Client: The target is a pentapeptide repeat-containing protein from Gammaproteobacteria, possibly a single domain of it: SDLAGGDFRGLDLRLLDAARVDFSDAYFRGADLRGVDLREARLEGASLAHAQISGTYFPLRLAPDEIRMSVNFGTRLRYLPEP

The starting nanobody, numbered sequentially along its chain, is: QVQLVESGGGLVQAGGSLRLSCAASGRPISNLDIGWFRQAPGKEREIVGAIDGLTGTAYYADSVRGRVTISRDYAQNTVYLQMNSLKPEDTAVYYCAASEASYYNYYNGPNEIEYWGQGTQVTVSS

A model of the two together, with the target as the first chain:
């Protein structure tokens, strides 16, 4: 489904089925994403400020440093370029 | 303990430029993630951009993309925010902030920003 730009701040999302969901530009400040499988979700431009991400699976095109900076500072996620 | 001191703020005409400095002490900036935030009156504090102190990789908010550059100087243990093409809506107190550059915190829960500077006022007149 298309949830681009959505506001999920502070929500408990641990039971989320995120397969093929578009979260582009979404706000996850303080959201609980522990154990959520986001590998098939679209997250470009999303912000993870202070989200709980233990055991969260992220798309392979998101570098670990992008995720770290987003969790720490709320920067918007950028995908690695396609080869 | 890390201490952060911002400088370089002031009054500038629209279209002008300023360079802000964040001088760190207590830890080398190569061990830190360093971010720039701003807060305008009546608004929430917002990210401007951040830099990985070790690699120099920089990250920018969409609102300032293309107009700012974050850089570092290991010898001075200082991170800079170069702002160009300034607009009245850039008027704010600008803060630098730092957190430990560690993946451990990301696997075990949210990481809080540990250190904040006192802020420097930037005012852009039309």
């Amino acid at each position: 489904s298309d949830l681009a730009g959505g506001d999920f701040r502070g929500l408990d999302l641990r039971l989320l089925d995120a397969a093929r969901v578009d979260f582009s530009d979404a706000y996850f400040r303080g959201a609980d994403l522990r154990g959520v499988d986001l590998r098939e979700a679209r997250l470009e431009g999303a912000s993870l400020a202070h989200a709980q991400i233990s055991g969260t699976y992220f798309p392979l095109r998101l570098a670990p440093d992008e995720i770290r900076m987003s969790v720490n500072f709320g920067t918007r996620l950028r995908y690695l370029p396609e080869p | 303990q890390v201490q952060l001191v911002e400088s370089g703020g002031g009054l500038v005409q629209a279209g002008g430029s300023l360079r802000l400095s964040c001088a760190a002490s207590g830890r080398p900036i190569s061990n830190l993630d360093i971010g720039w935030f701003r807060q305008a009156p009546g608004k929430e504090r917002e990210i401007v951009g951040a830099i990985d102190g070790l690699t120099g990789t920089a990250y920018y908010a969409d609102s300032v993309r293309g107009r700012v550059t974050i850089s570092r100087d290991y010898a001075q243990n200082t991170v800079y925010l170069q702002m160009n093409s300034l607009k009245p809506e850039d008027t704010a107190v600008y803060y630098c902030a730092a957190s430990e550059a560690s993946y451990y915190n990301y696997y075990n829960g949210p990481n809080e920003i540990e250190y904040w500077g006192q802020g420097t006022q930037v005012t852009v007149s039309s």

Consultant: All structures and outcomes here are computed predictions, untested by experiment.

Client: What does Y106F, in the binder's CDR3, do?

Consultant: It comes out behind in the prediction. The substitution removes a hydroxyl and keeps the ring, but neither design is placed on the target with confidence, so contacts cannot explain the difference. The starting design remains the template, the best so far, on which the next variant is built.

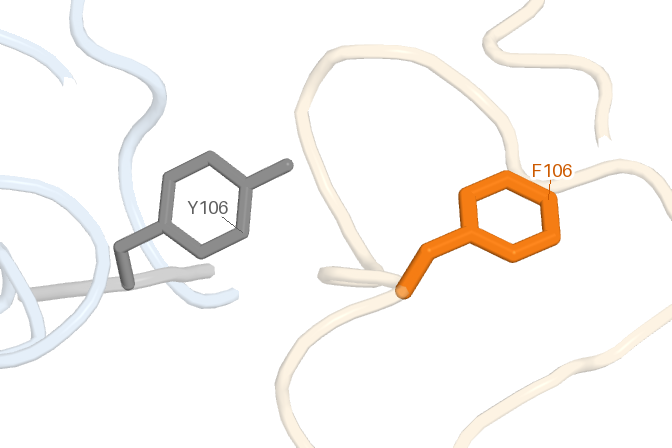
Y106F, with the old binder laid onto the new pose and no target residue near enough to draw; close-ups show old side chains in gray, new ones in orange and target residues in blue. Dashes in these pictures mark polar contacts in a single prediction; the text goes by what most predictions agree on, which may be fewer bonds.

Client: How about A58P in CDR2 with S99H in CDR3?

Consultant: The pair is predicted to be highly advantageous and becomes the template. A defined binding pose now emerges. The backbone of binder P58 hydrogen-bonds to target R78, while binder H99 rests against target N72 and F73 and hydrogen-bonds to the N72 backbone. Proline may stiffen its loop, and histidine offers both a flat ring and polar atoms, but neither can be credited alone.

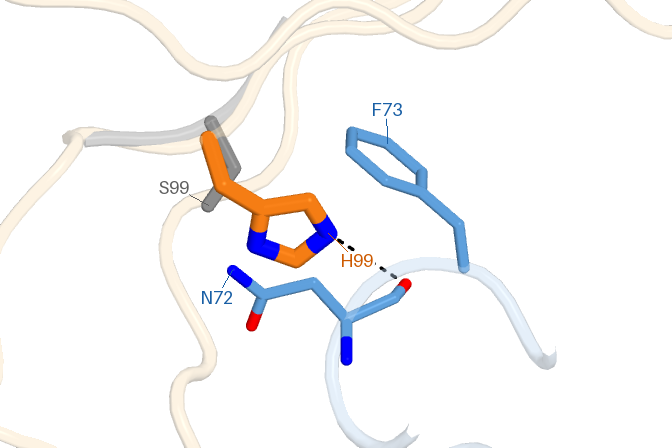
S99H with target N72 and F73.

Client: And T57K, in CDR2?

Consultant: This variant comes out ahead and is carried forward. Threonine only grazes target R78, whereas the longer, positive lysine forms a salt bridge with target E66. That pairing seems to outweigh both the like charge of nearby R78 and the loss of binder contacts from Y103 to target D65 and from Y106 to target R68. Binder P110 also picks up target Q52.

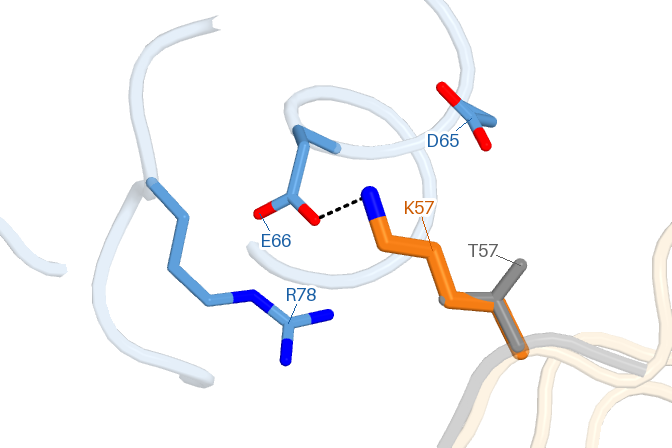
T57K with target D65, E66 and R78.

Client: What happens with P58W and Y59M in CDR2, plus H99V?

Consultant: They are predicted to be severely damaging, so the template stays. Binder position 58 loses its backbone hydrogen bond to target R78. Y59 lies across target T75, R76 and R78 and hydrogen-bonds to the R76 backbone, but methionine reaches only target M69 and T75. Valine still touches target N72 and F73, without histidine's hydrogen bond. The binder also settles differently, so the cost may be shared.

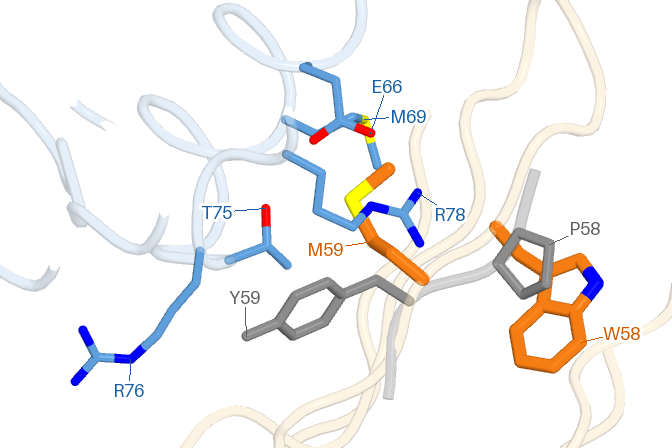
Y59M and P58W with target E66, M69, T75, R76 and R78.

Client: What of Y103Q and Y104L, both in CDR3?

Consultant: That variant falls far behind in the prediction. Binder Y103 leans on target P64 and R68 and hydrogen-bonds to R68, while glutamine makes no lasting contact. Position 104 stays off the target with either residue. Binder Y59 also loses hold of target R76, and a new salt bridge from binder K57 to target D65 does not make up the difference.

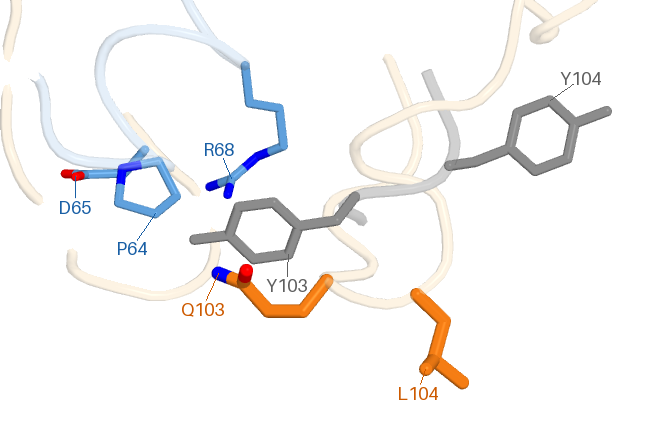
Y103Q and Y104L with target P64, D65 and R68.

Client: Suppose we take L54W and Y59H in CDR2, with H99Y?

Consultant: The set is predicted to be very damaging. Tryptophan touches target R68, as leucine does. Histidine at binder position 59 hydrogen-bonds to target R78 but gives up R76, and tyrosine at 99 stays against target N72 and F73 without the hydrogen bond. Binder D33 and Y103 also lose their hydrogen bonds to target N72 and R68, respectively. Larger rings may fit these polar surroundings poorly, though no substitution is isolated.

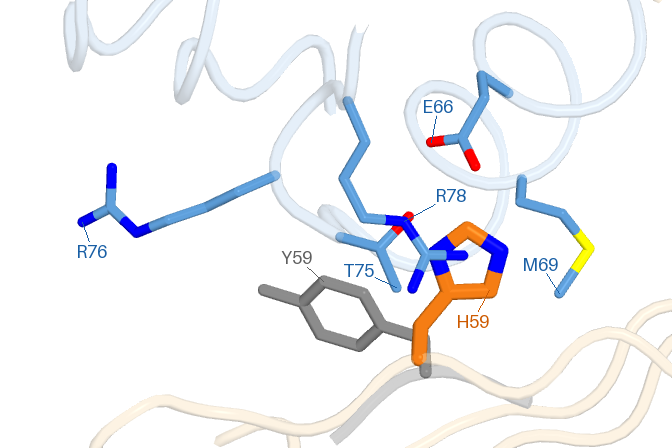
Y59H with target E66, M69, T75, R76 and R78.

Client: And Y103Q by itself?

Consultant: It comes out far behind, and the template is unchanged. The contacts with target P64 and R68 vanish again, so this substitution could account for the earlier pair's result without Y104L. Glutamine can form hydrogen bonds, but presumably cannot replace a broad aromatic face beside proline and arginine.

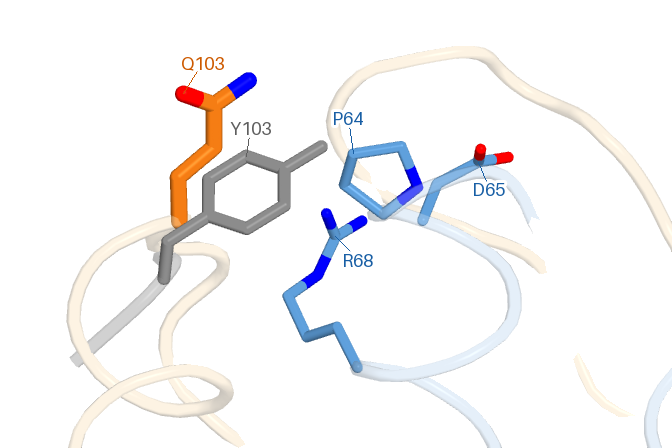
Y103Q with target P64, D65 and R68.

Client: How do D52M and P58T in CDR2 fare with E112D in CDR3?

Consultant: Together they are predicted to be advantageous, and they form the new template. Binder D52 has a salt bridge with target R68 but sits near the like charge of target D65. Methionine gives up both and nestles against target R68 and M69, plausibly a better match for a spot with mixed charges. Threonine keeps the backbone hydrogen bond to target R78, so that bond does not need proline. Position 112 has no stable contact before or after.

Elsewhere, binder I47 gains target T75, binder A50 gains target M69, and binder T55 hydrogen-bonds to target D65. Some contacts go, including binder H99's hydrogen bond. The credit belongs to the three substitutions as a group.

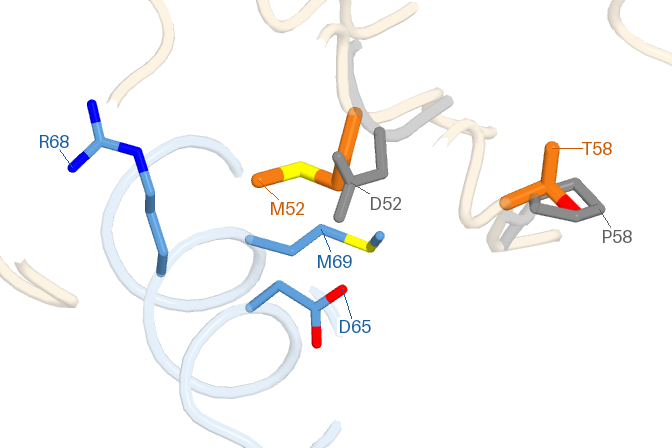
D52M and P58T with target D65, R68 and M69.

Client: What about D33A in CDR1, with Y107F and N108H in CDR3?

Consultant: They are predicted to be heavily damaging, and the binder no longer has a reliable placement. In the template, binder D33 forms a salt bridge with target R68, hydrogen-bonds to N72 and touches F73. Binder Y107 lies against target I53 and S54, and binder N108 hydrogen-bonds to target R68 and N72. Disturbing several partners of R68 and N72 at once is a plausible cause.

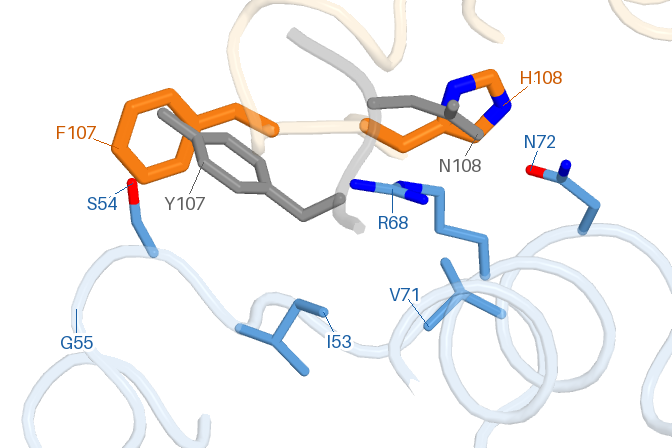
Y107F and N108H with target I53, S54, G55, R68, V71 and N72.

Client: And G35S in CDR1 with T55N in CDR2?

Consultant: The prediction puts this variant far behind. Serine makes fuller contact with target F73 than glycine does, and asparagine keeps the hydrogen bond to target D65. Yet the binder moves, losing the links from its D33, I47 and E100 to target N72, T75 and R68, respectively. There may be little room for a side chain beside F73, although T55N could also contribute.

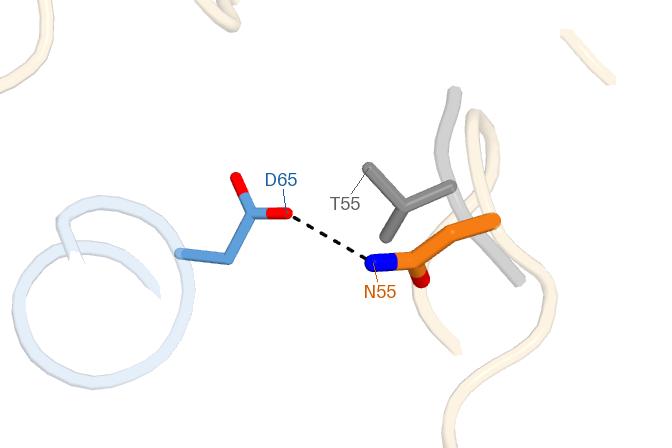
T55N with target D65.

Client: What comes of K57D and Y59Q?

Consultant: This pair is predicted to be strongly damaging. In the current template, binder K57 forms salt bridges with target D65 and E66. Aspartate gains one with target R78 but brings negative charge up to E66, probably a poor exchange. Glutamine at 59 keeps the hydrogen bond to the target R76 backbone while losing tyrosine's close fit against M69 and R76. Binder D33 and N105 also lose hydrogen bonds to the target.

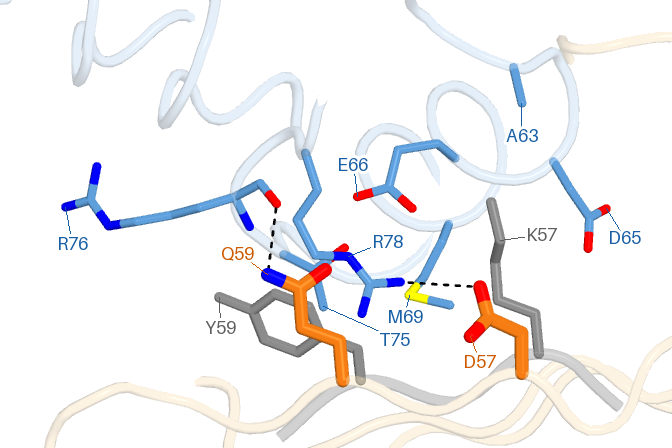
Y59Q and K57D with target A63, D65, E66, M69, T75, R76 and R78.

Client: How does N108D do alone?

Consultant: It is predicted to be tolerated, about level with the template, which keeps N108. Aspartate loses the hydrogen bonds to target R68 and N72, and binder Y106 loses target T56 and F58. Binder N105 trades its bond to target R68 for contact with P64 and I67. That rearrangement may compensate, and N108's hydrogen bonds appear dispensable.

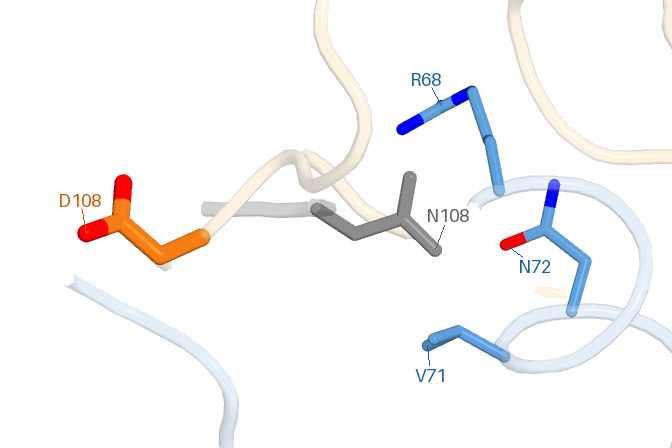
N108D with target R68, V71 and N72.

Client: What about D33W and I34M in CDR1, with S102N in CDR3?

Consultant: They come out far behind, with no dependable pose. In the template, binder I34 and S102 only brush target F73 and R68, respectively, whereas D33 engages R68, N72 and F73. Replacing that small acid with bulky, neutral tryptophan is the likeliest cause, though it is not tested alone.

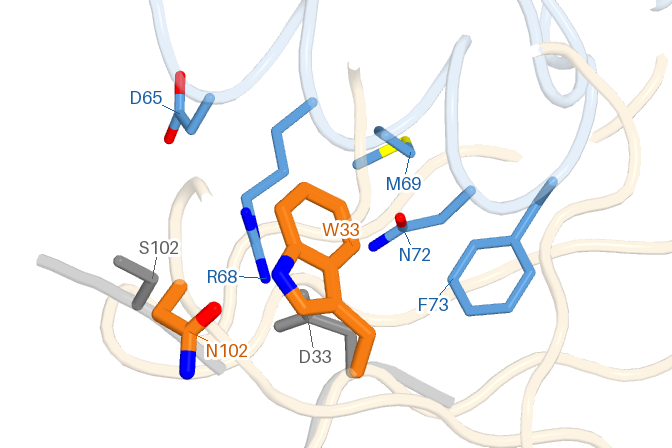
D33W and S102N, with the variant laid onto the earlier design's pose, beside target D65, R68, M69, N72 and F73.

Client: And D33E, with A97I and S102T in CDR3?

Consultant: This combination is predicted to be damaging. Glutamate preserves the salt bridge to target R68 and the contacts with N72 and F73, while binder positions 97 and 102 remain marginal. However, binder N105 and E114 lose hydrogen bonds to target R68 and H50, respectively. Keeping the acid may help preserve the pose, while the added bulk may nudge CDR3.

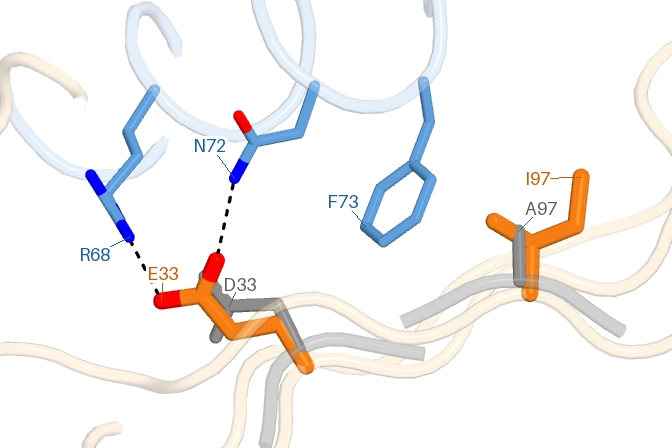
D33E and A97I with target R68, N72 and F73.

Client: What does T55S do?

Consultant: The substitution is predicted to be tolerated, with no real change, and the template keeps T55. Serine's hydroxyl hydrogen-bonds to target D65 just as threonine's does, suggesting that the methyl group adds little.

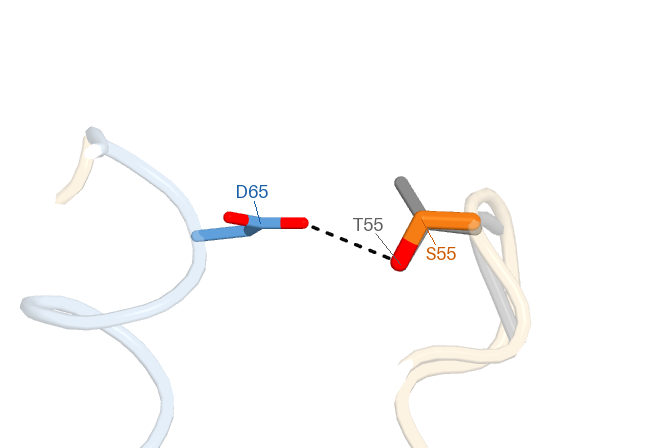
T55S with target D65.

Client: And Y59R, A97I and Y106D together?

Consultant: They land far behind in the prediction. Arginine at binder position 59 gains a salt bridge with target E66 but loses R76, and isoleucine at 97 still only skims target F73. Binder Y106 sits among target I53, F58, P64 and I67 and hydrogen-bonds to the T56 backbone. Aspartate loses all of this, as might be expected of a short, charged side chain at a hydrophobic patch. New contacts from binder Y107 and N108 do not offset the losses.

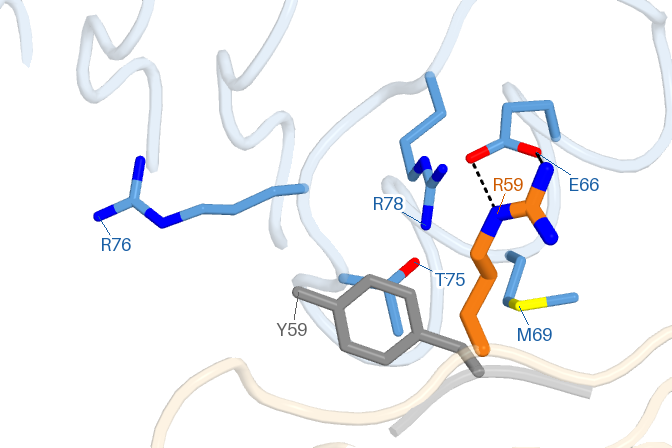
Y59R with target E66, M69, T75, R76 and R78.

Client: Which design is best overall?

Consultant: The template carrying D52M, T57K, A58T, S99H and E112D. It comes out far ahead of the start, with a confidently predicted interface: QVQLVESGGGLVQAGGSLRLSCAASGRPISNLDIGWFRQAPGKEREIVGAIMGLTGKTYYADSVRGRVTISRDYAQNTVYLQMNSLKPEDTAVYYCAAHEASYYNYYNGPNDIEYWGQGTQVTVSS

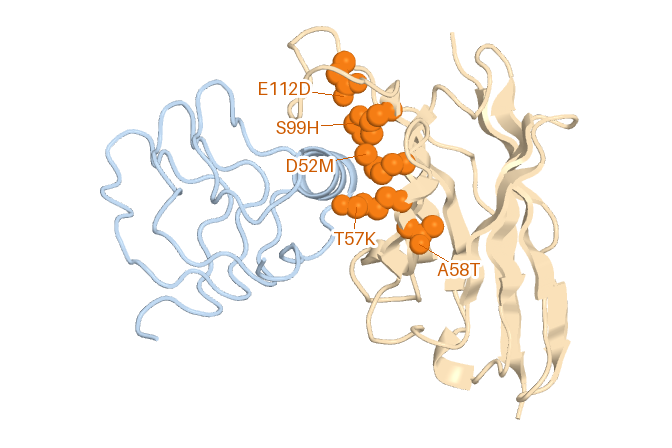
The whole final complex, with the target in pale blue, the binder in pale orange and side chains that differ from the start as orange spheres.

Client: So what does this target want from a binder?

Consultant: The predictions favor covering the target helix from P64 to F73 and the loops beside it. At its center, they favor a small acid at binder position 33 for target R68 and N72, and uncharged M52 against target R68 and M69. Binder H99, F37 and A50 gather around target F73. Target D65 and E66 suit a positive side chain at binder 57, with a small hydroxyl at 55 for D65.

On the flanks, the predictions favor binder Y59 across target T75, R76 and R78, a backbone hydrogen bond from position 58 to R78, and binder Y106 and Y107 by target I53. Binder Y103 matters in an earlier template and is worth keeping, although it is not among the final design's main contacts.

They disfavor glutamine at 103 and, on evidence from combined substitutions only, removing the acid at 33, placing an acid at 57 or 106, replacing Y59 or H99, and adding bulk at 35. Binder positions 55 and 108 allow conservative changes, with serine and aspartate, respectively, predicted to be tolerated.